# Substitutions in a nanobody designed against an actinomycete thiamine pyrophosphate-binding protein

Target, a thiamine pyrophosphate-binding protein from Actinomycetes (possibly a single domain): MSTTLTLAERLRGAGFDCALGVPDSHLTTLIDHLDQAMPVHLAPREDAAVAAAVGMSIAGGRPLLFMKNAGLFTTGDALTSLAADAAVPLALLVGWAGTGTDRLPHHTVTGERTTDFLTGLGVAWSTPDRTGDLDTWFSAHRDTGRHCALLIQPGGLH

Starting nanobody (VHH, 123 residues): QVQLVESGGGLVQAGGSLRLSCAASGSDFRIFSMGWYRQAPGKERELVAAIYRGGSTDYADSVKGRFTISRDNAKNTVYLQMNSLKPEDTAVYYCNFRILEPRGGLLTMASYWGKGTPVTVSS

Modelled complex:
């Protein structure tokens, strides 16, 4: 019955050393699953998490960032200045409010703003059901020097 | 070096009730969450209920309305009140504390597990 790997198990197979992010009530299940698969660190703000991930990456680590889409909007400077100047492509898991069955007009605008924001910053993005093998997907973007993000619907850890 | 001690399990007839408790030894730790998981023979461990720092709670669908998680922060103790028990609730119940430990400007999550307390619900 449960032969399908969880998202956290798939992420473990992609070679990440730890997960780093800001807690949010919408991310609780993700954090619990990540804690079962890799070390988890919490930062006080999303831009601080990005800065710490850059430092970890320079030191040879492979951190996986996590945050809600509202927090992502605060990271534009850190992603385009700090990480780009250091030539450090980063990997993100972004909780994606305003998607799924929530299709009221004002809620879908938040969903579209998330993908527009990522596209505008040159961040490659996808959803877990569209990537195939995660190691391959993340490696392709890292090898071309691009940040990349997986967008996760609330409760969608599969 | 947090140690968790569970109690309150045992054998009970369907329709009955049990109250599990789990106390953490030690002091000066910051709790992220406390919770209960269960594992039935041949199945994977699953979340039953969790309570978070701010007081919010989360329950598995199969126990909503029958189980209630609560805590006593002064005693670092989490409780699970299990009412209207069914044979399907038979499992080993594990408590879990997630503690935040300072490390280099970050908080690192450390997860601690009890040894488990068996619950058997007979028909």
């Amino acid at each position: 019955m449960s032969t399908t790997l969880t998202l956290a198990e798939r992420l473990r197979g992609a070679g990440f050393d730890c997960a780093l992010g800001v807690p949010d009530s919408h991310l609780t299940t993700l954090i619990d699953h990540l804690d079962q698969a890799m070390p988890v660190h919490l930062a006080p703000r999303e831009d601080a998490a990005v800065a710490a991930a850059v430092g970890m990456s320079i030191a040879g680590g492979r951190p996986l960032l996590f945050m809600k889409n509202a927090g992502l909007f605060t990271t534009g400077d850190a992603l385009t200045s700090l990480a780009a100047d250091a030539a450090v492509p980063l990997a993100l898991l972004v909780g994606w409010a305003g998607t799924g069955t929530d299709r009221l007009p004002h809620h879908t605008v938040t969903g579209e703003r998330t993908t527009d924001f990522l596209t505008g910053l040159g961040v490659a993005w996808s959803t877990p059901d569209r990537t195939g093998d995660l190691d391959t997907w993340f490696s392709a973007h890292r090898d071309t020097g691009r940040h990349c993000a997986l967008l996760i619907q609330p409760g969608g850890l599969h | 070096q947090v140690q968790l001690v569970e109690s309150g399990g045992g054998l009970v007839q369907a329709g009955g009730s049990l109250r599990l408790s789990c106390a953490a030894s030690g002091s000066d730790f910051r709790i992220f969450s406390m919770g209960w998981y269960r594992q039935a023979p041949g199945k994977e461990r699953e979340l039953v209920a969790a309570i978070y720092r701010g007081g919010s709670t989360d329950y598995a669908d199969s126990v909503k309305g029958r189980f209630t998680i609560s805590r006593d922060n002064a005693k670092n103790t989490v409780y699970l009140q299990m009412n209207s028990l069914k044979p399907e609730d038979t499992a080993v119940y594990y408590c879990n504390f997630r503690i935040l430990e300072p490390r280099g400007g970050l908080l690192t999550m450390a997860s601690y597990w009890g040894k488990g307390t068996p619950v058997t619900v007979s028909s």

The site comprised an exposed strand of the target, Val40 to Ala43, and a neighboring helical face bearing Thr28, Asp32 and Asp35. The binder's CDR3 lay along the strand, with Leu107 and Met109 making backbone hydrogen bonds to target Leu42 and Val40. Binder Arg98 reached the two aspartates, and Tyr52 in CDR2 rested against target Thr28. Numbering is sequential along each chain and follows no antibody scheme.

All structures were predicted, and binding outcomes were computed from them rather than measured. Each candidate was made from and compared with the working design, the best one up to that point.

## 1. R98H

The CDR3 substitution R98H was predicted to bind far worse. Arg98 had formed salt bridges with target Asp32 and Asp35, whereas the histidine candidate could not be placed reliably on the target. Histidine is shorter and mostly uncharged at neutral pH, so it probably could not pair with this acidic patch. The starting sequence remained the working design.

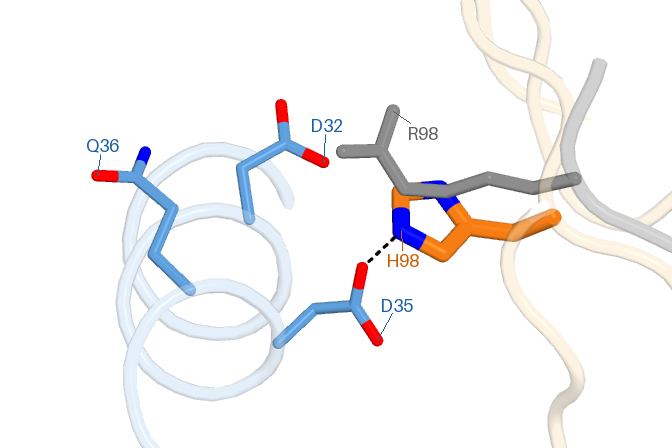
R98H near target Asp32, Asp35 and Gln36, with the old side chain in gray, the new one in orange and target residues in blue. The close-ups each come from a single predicted structure, whose polar contacts are dashed; the discussion ignores those that don't recur across predictions.

## 2. L100W, L106I, L107D

Together, L100W, L106I and L107D in CDR3 were computed to be strongly unfavorable and were discarded. Leu100 had rested on target Leu42, Leu106 had contacted Leu20, His41 and Ala43, and Leu107 had paired with the Leu42 backbone. No dependable pose emerged. Changing bulk, branching and charge at once may have spoiled the fit along the strand, but no single substitution could be blamed.

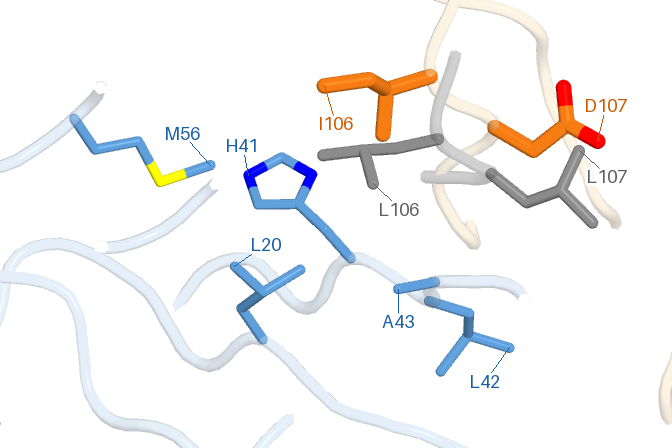
L106I and L107D, overlaid on the earlier pose, near target Leu20, His41, Leu42 and Ala43.

## 3. F32G, R98H, L100Q

The candidate carrying F32G, R98H and L100Q was expected to bind much worse and was dropped. Its position on the target was uncertain. Phe32 in CDR1 had made no consistent contact, but the other changes removed the arginine that bridged the aspartates and put a polar group in place of the leucine against target Leu42. R98H had been damaging alone and could have accounted for the result.

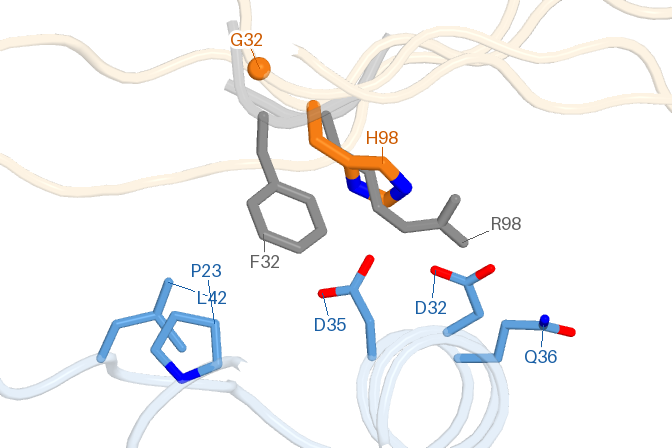
R98H and F32G, superposed on the earlier pose, with target Pro23, Asp32, Asp35 and Leu42.

## 4. R98F, R103N

Pairing R98F with R103N in CDR3 was predicted to hurt considerably, and neither was kept. The model found no convincing placement. Since Arg103 had lacked a stable contact, the likelier cause was Phe98, whose nonpolar ring could not form salt bridges with target Asp32 and Asp35.

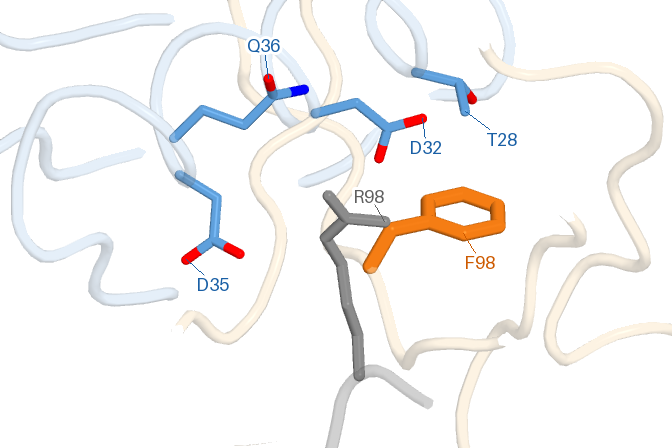
R98F, laid onto the earlier pose, near target Thr28, Asp32 and Asp35.

## 5. F32L, L107V, T108N

For F32L, L107V and T108N, the computed effect was highly unfavorable, so the working design stood. Thr108 had both hydrogen-bonded to and lain against target His41, next to the backbone pairing of Leu107. No reliable pose showed what replaced these contacts. Asparagine is less suited to extended strands than threonine and may have loosened the segment, although its effect was not isolated.

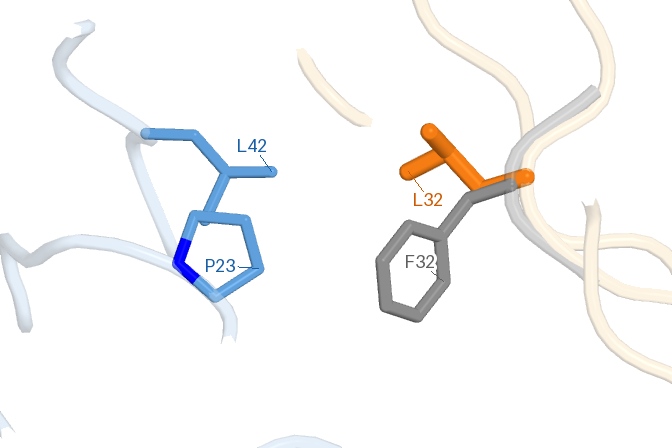
F32L, overlaid on the earlier pose, beside target Pro23 and Leu42.

## 6. D58L, R98S, L100N

Combining D58L in CDR2 with R98S and L100N gave much worse predicted binding, and the candidate was set aside. Asp58 had only grazed target Thr29. The other two substitutions placed short, neutral polar groups where a positive charge had met the aspartates and a leucine had covered target Leu42. Either loss might explain why the binding mode was left unresolved.

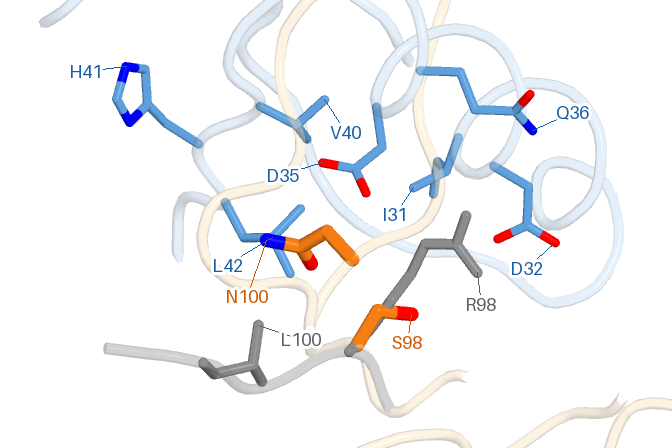
R98S and L100N, superposed on the earlier pose, with target Ile31, Asp32, Asp35 and Leu42.

## 7. L106T, T108V

L106T and T108V were jointly expected to hurt badly and were not retained. Threonine offered less nonpolar surface than Leu106 had presented to target Leu20, His41 and Ala43. Valine preserved the shape of Thr108 but lacked a hydroxyl for hydrogen bonding to His41. Both explanations remained tentative because the complex could not be modelled with confidence.

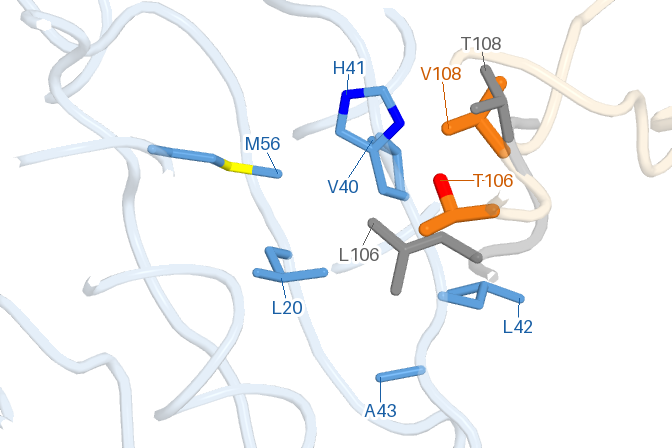
L106T and T108V, laid onto the earlier pose, near target Leu20, His41 and Ala43.

## 8. L106W, L107I, T108N

With L106W, L107I and T108N, the nanobody was predicted to bind far worse, leaving the working design unchanged. These consecutive positions had contacted target His41, Leu42 and Ala43, and their replacement gave no trustworthy pose. Tryptophan may have been too large for the space Leu106 filled, or the exchange of Thr108 may have disturbed its bond to His41.

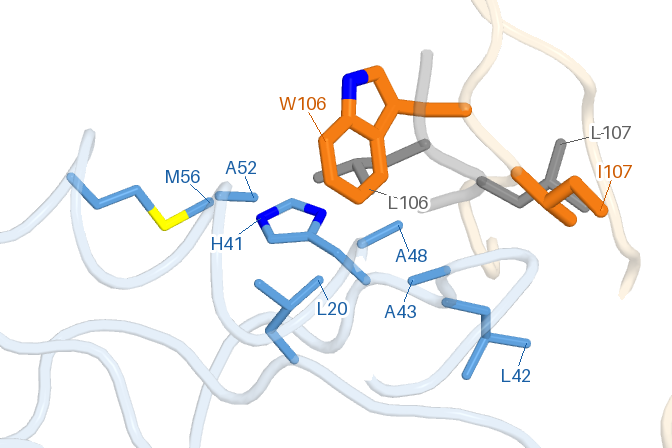
L106W and L107I near target Leu20, His41, Leu42 and Ala43.

## 9. D58H

The CDR2 substitution D58H was computed to be favorable and entered the working design. Asp58 had brushed target Thr29, while His58 made no persistent contact, so direct interactions did not explain the gain. Removing a negative charge near an acidic surface may have contributed.

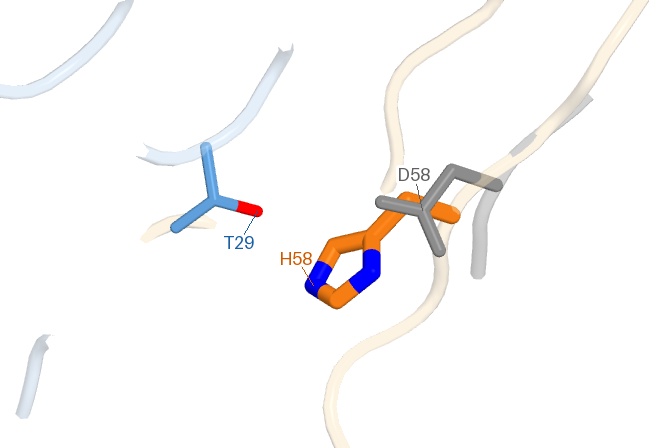
D58H beside target Thr29.

## 10. F32Y, R98K, G105Y

The candidate with F32Y, R98K and G105Y was predicted to bind better, and all three were carried forward. In the working design Phe32 now lay against target Ile31 and Leu42, and Tyr32 kept both contacts. Lys98 retained the salt bridge to Asp35 and touched Asp32 without bridging to it.

The largest change in contacts came in CDR3, where Gly105 had scarcely reached target Pro44. Tyr105 lay against Pro44, Ala48 and Ala52 and hydrogen-bonded to the Ala48 backbone, while binder Leu106 lost contact with Leu20. A ring with a polar tip plausibly suited this surface of small nonpolar residues, but its share of the gain was not separated from the others.

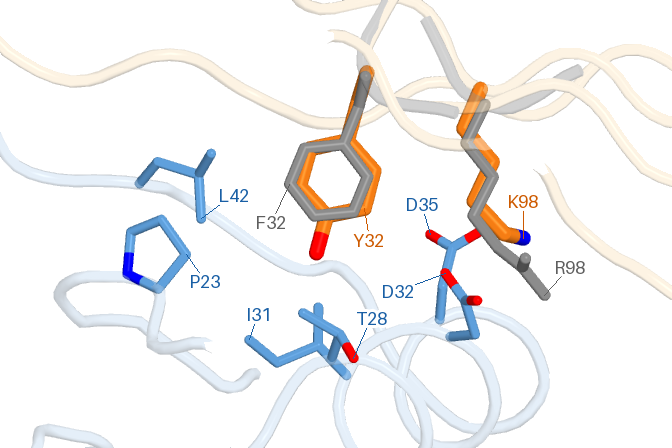
F32Y and R98K with target Ile31, Asp32, Asp35 and Leu42.

## 11. Y105L, L106P

Introducing Y105L and L106P was computed to be very unfavorable, and both were rejected. No credible pose was obtained. Leucine could not supply the side-chain hydrogen bond that Tyr105 had made to target Ala48. Proline, which restricts the backbone, replaced the leucine touching His41, Ala43 and Ala52 and may have distorted the adjoining strand pairing.

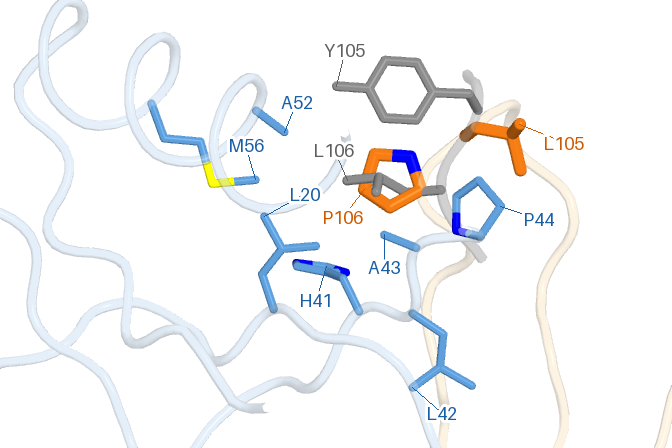
L106P and Y105L near target His41, Ala43, Pro44 and Ala52.

## 12. Y32W, S111Y

Y32W in CDR1 with S111Y in CDR3 was expected to hurt substantially, and the pair was not adopted. Trp32 kept the contacts with target Ile31 and Leu42 and added a hydrogen bond to Asp35. However, the bond from Ser111 to Asp35 disappeared, Tyr111 only skimmed Pro39, and binder Met109 no longer lay against Asp35. The two larger rings may have disturbed the fit around this aspartate by more than the new bond could offset.

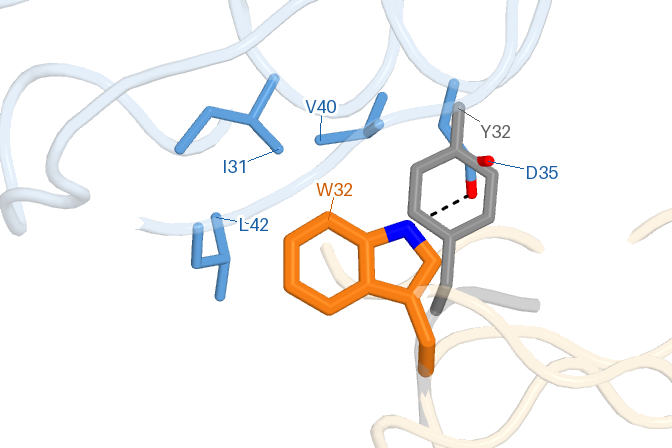
Y32W, with the old binder laid onto the new pose, near target Ile31, Asp35, Val40 and Leu42.

## 13. S111D

On its own, S111D was predicted to bind far worse and was not kept. Ser111 had hydrogen-bonded to target Asp35, and the new candidate had no well-defined placement. Exchanging a hydrogen-bond donor for a carboxylate beside another carboxylate was a plausible cost, at least in this sequence background.

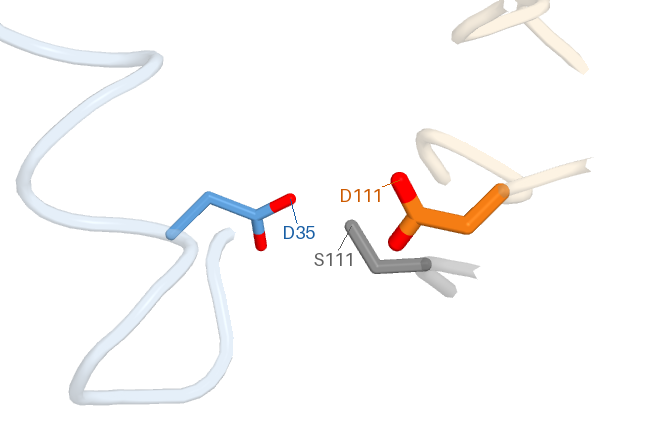
S111D beside target Asp35.

## 14. Y32F, H58D, K98R

Reverting three positions through Y32F, H58D and K98R was computed to be unfavorable, so the working design was retained. Phe32 touched the same target residues as Tyr32, position 58 remained marginal near Thr29, and Arg98 even regained the salt bridge to Asp32. The contacts therefore did not explain the decline. Because Tyr105 stayed in place, the result indicated that Tyr32, His58 and Lys98 had value as a group.

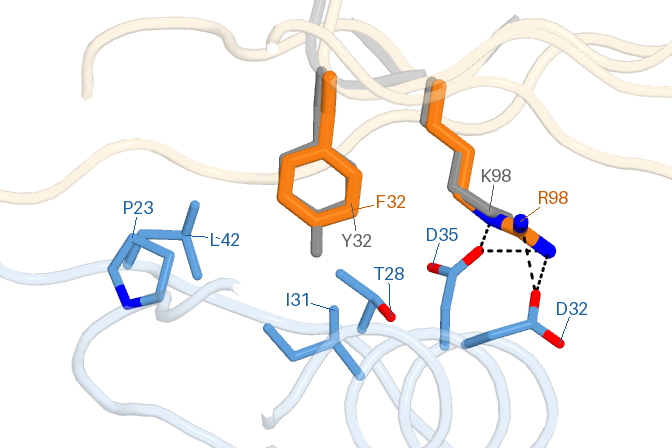
Y32F and K98R with target Ile31, Asp32, Asp35 and Leu42.

## 15. L107Q, S111D

The CDR3 pair L107Q and S111D was predicted to bind better and became the working design. Gln107 preserved the backbone hydrogen bond to target Leu42, an interaction that does not require a particular side chain. Asp111 gave up the serine's hydrogen bond and sat close to the like charge of Asp35, and binder Lys98 lost its close packing against that residue while keeping the salt bridge.

Since S111D alone had been strongly unfavorable in the predictions, L107Q made the difference in this background, although the contacts did not reveal how. Gln107 was never examined alongside Ser111.

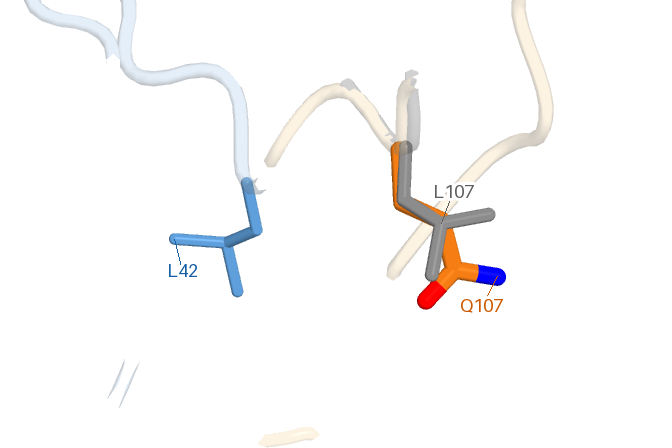
L107Q beside target Leu42.

## The resulting design and what the target favored

Best design overall: QVQLVESGGGLVQAGGSLRLSCAASGSDFRIYSMGWYRQAPGKERELVAAIYRGGSTHYADSVKGRFTISRDNAKNTVYLQMNSLKPEDTAVYYCNFKILEPRGYLQTMADYWGKGTPVTVSS

This design carried F32Y, D58H, R98K, G105Y, L107Q and S111D and was predicted to bind far better than the start, with moderate confidence in the modelled interface. Binder Tyr52 now also hydrogen-bonded to target Asp32, and Tyr105 bonded to the backbones of both Ala48 and Ala52. Two like-charge approaches remained, from binder Asp111 to target Asp35 and from framework Glu44 to target Glu9.

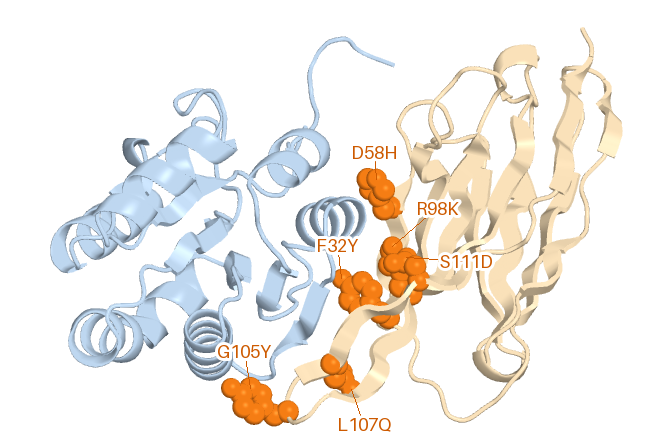
The whole final complex, with the target in pale blue, the binder in pale orange and side chains that differ from the start as orange spheres.

The predictions favored a CDR3 paired with the target's strand through the backbones of positions 107 and 109, with leucine or glutamine at 107. Around this pairing they favored Leu100 against target Leu42, Leu106 against His41 and Ala43, Thr108 bonded to His41, and Met109 against Asp35 and Val40. Every candidate that altered 100, 106 or 108 fared much worse, though always with accompanying substitutions.

The acidic helix called for a long, positively charged side chain at binder position 98, either lysine or arginine. The best combination also placed tyrosines at 32, 52 and 105, covering target Ile31 and Leu42, Thr28 and Asp32, and Pro44 and Ala48, respectively, and it had histidine in place of aspartate at 58. The predictions argued against neutral residues at 98, the combination of bulky rings at 32 and 111, and aspartate at 111 unless Gln107 accompanied it.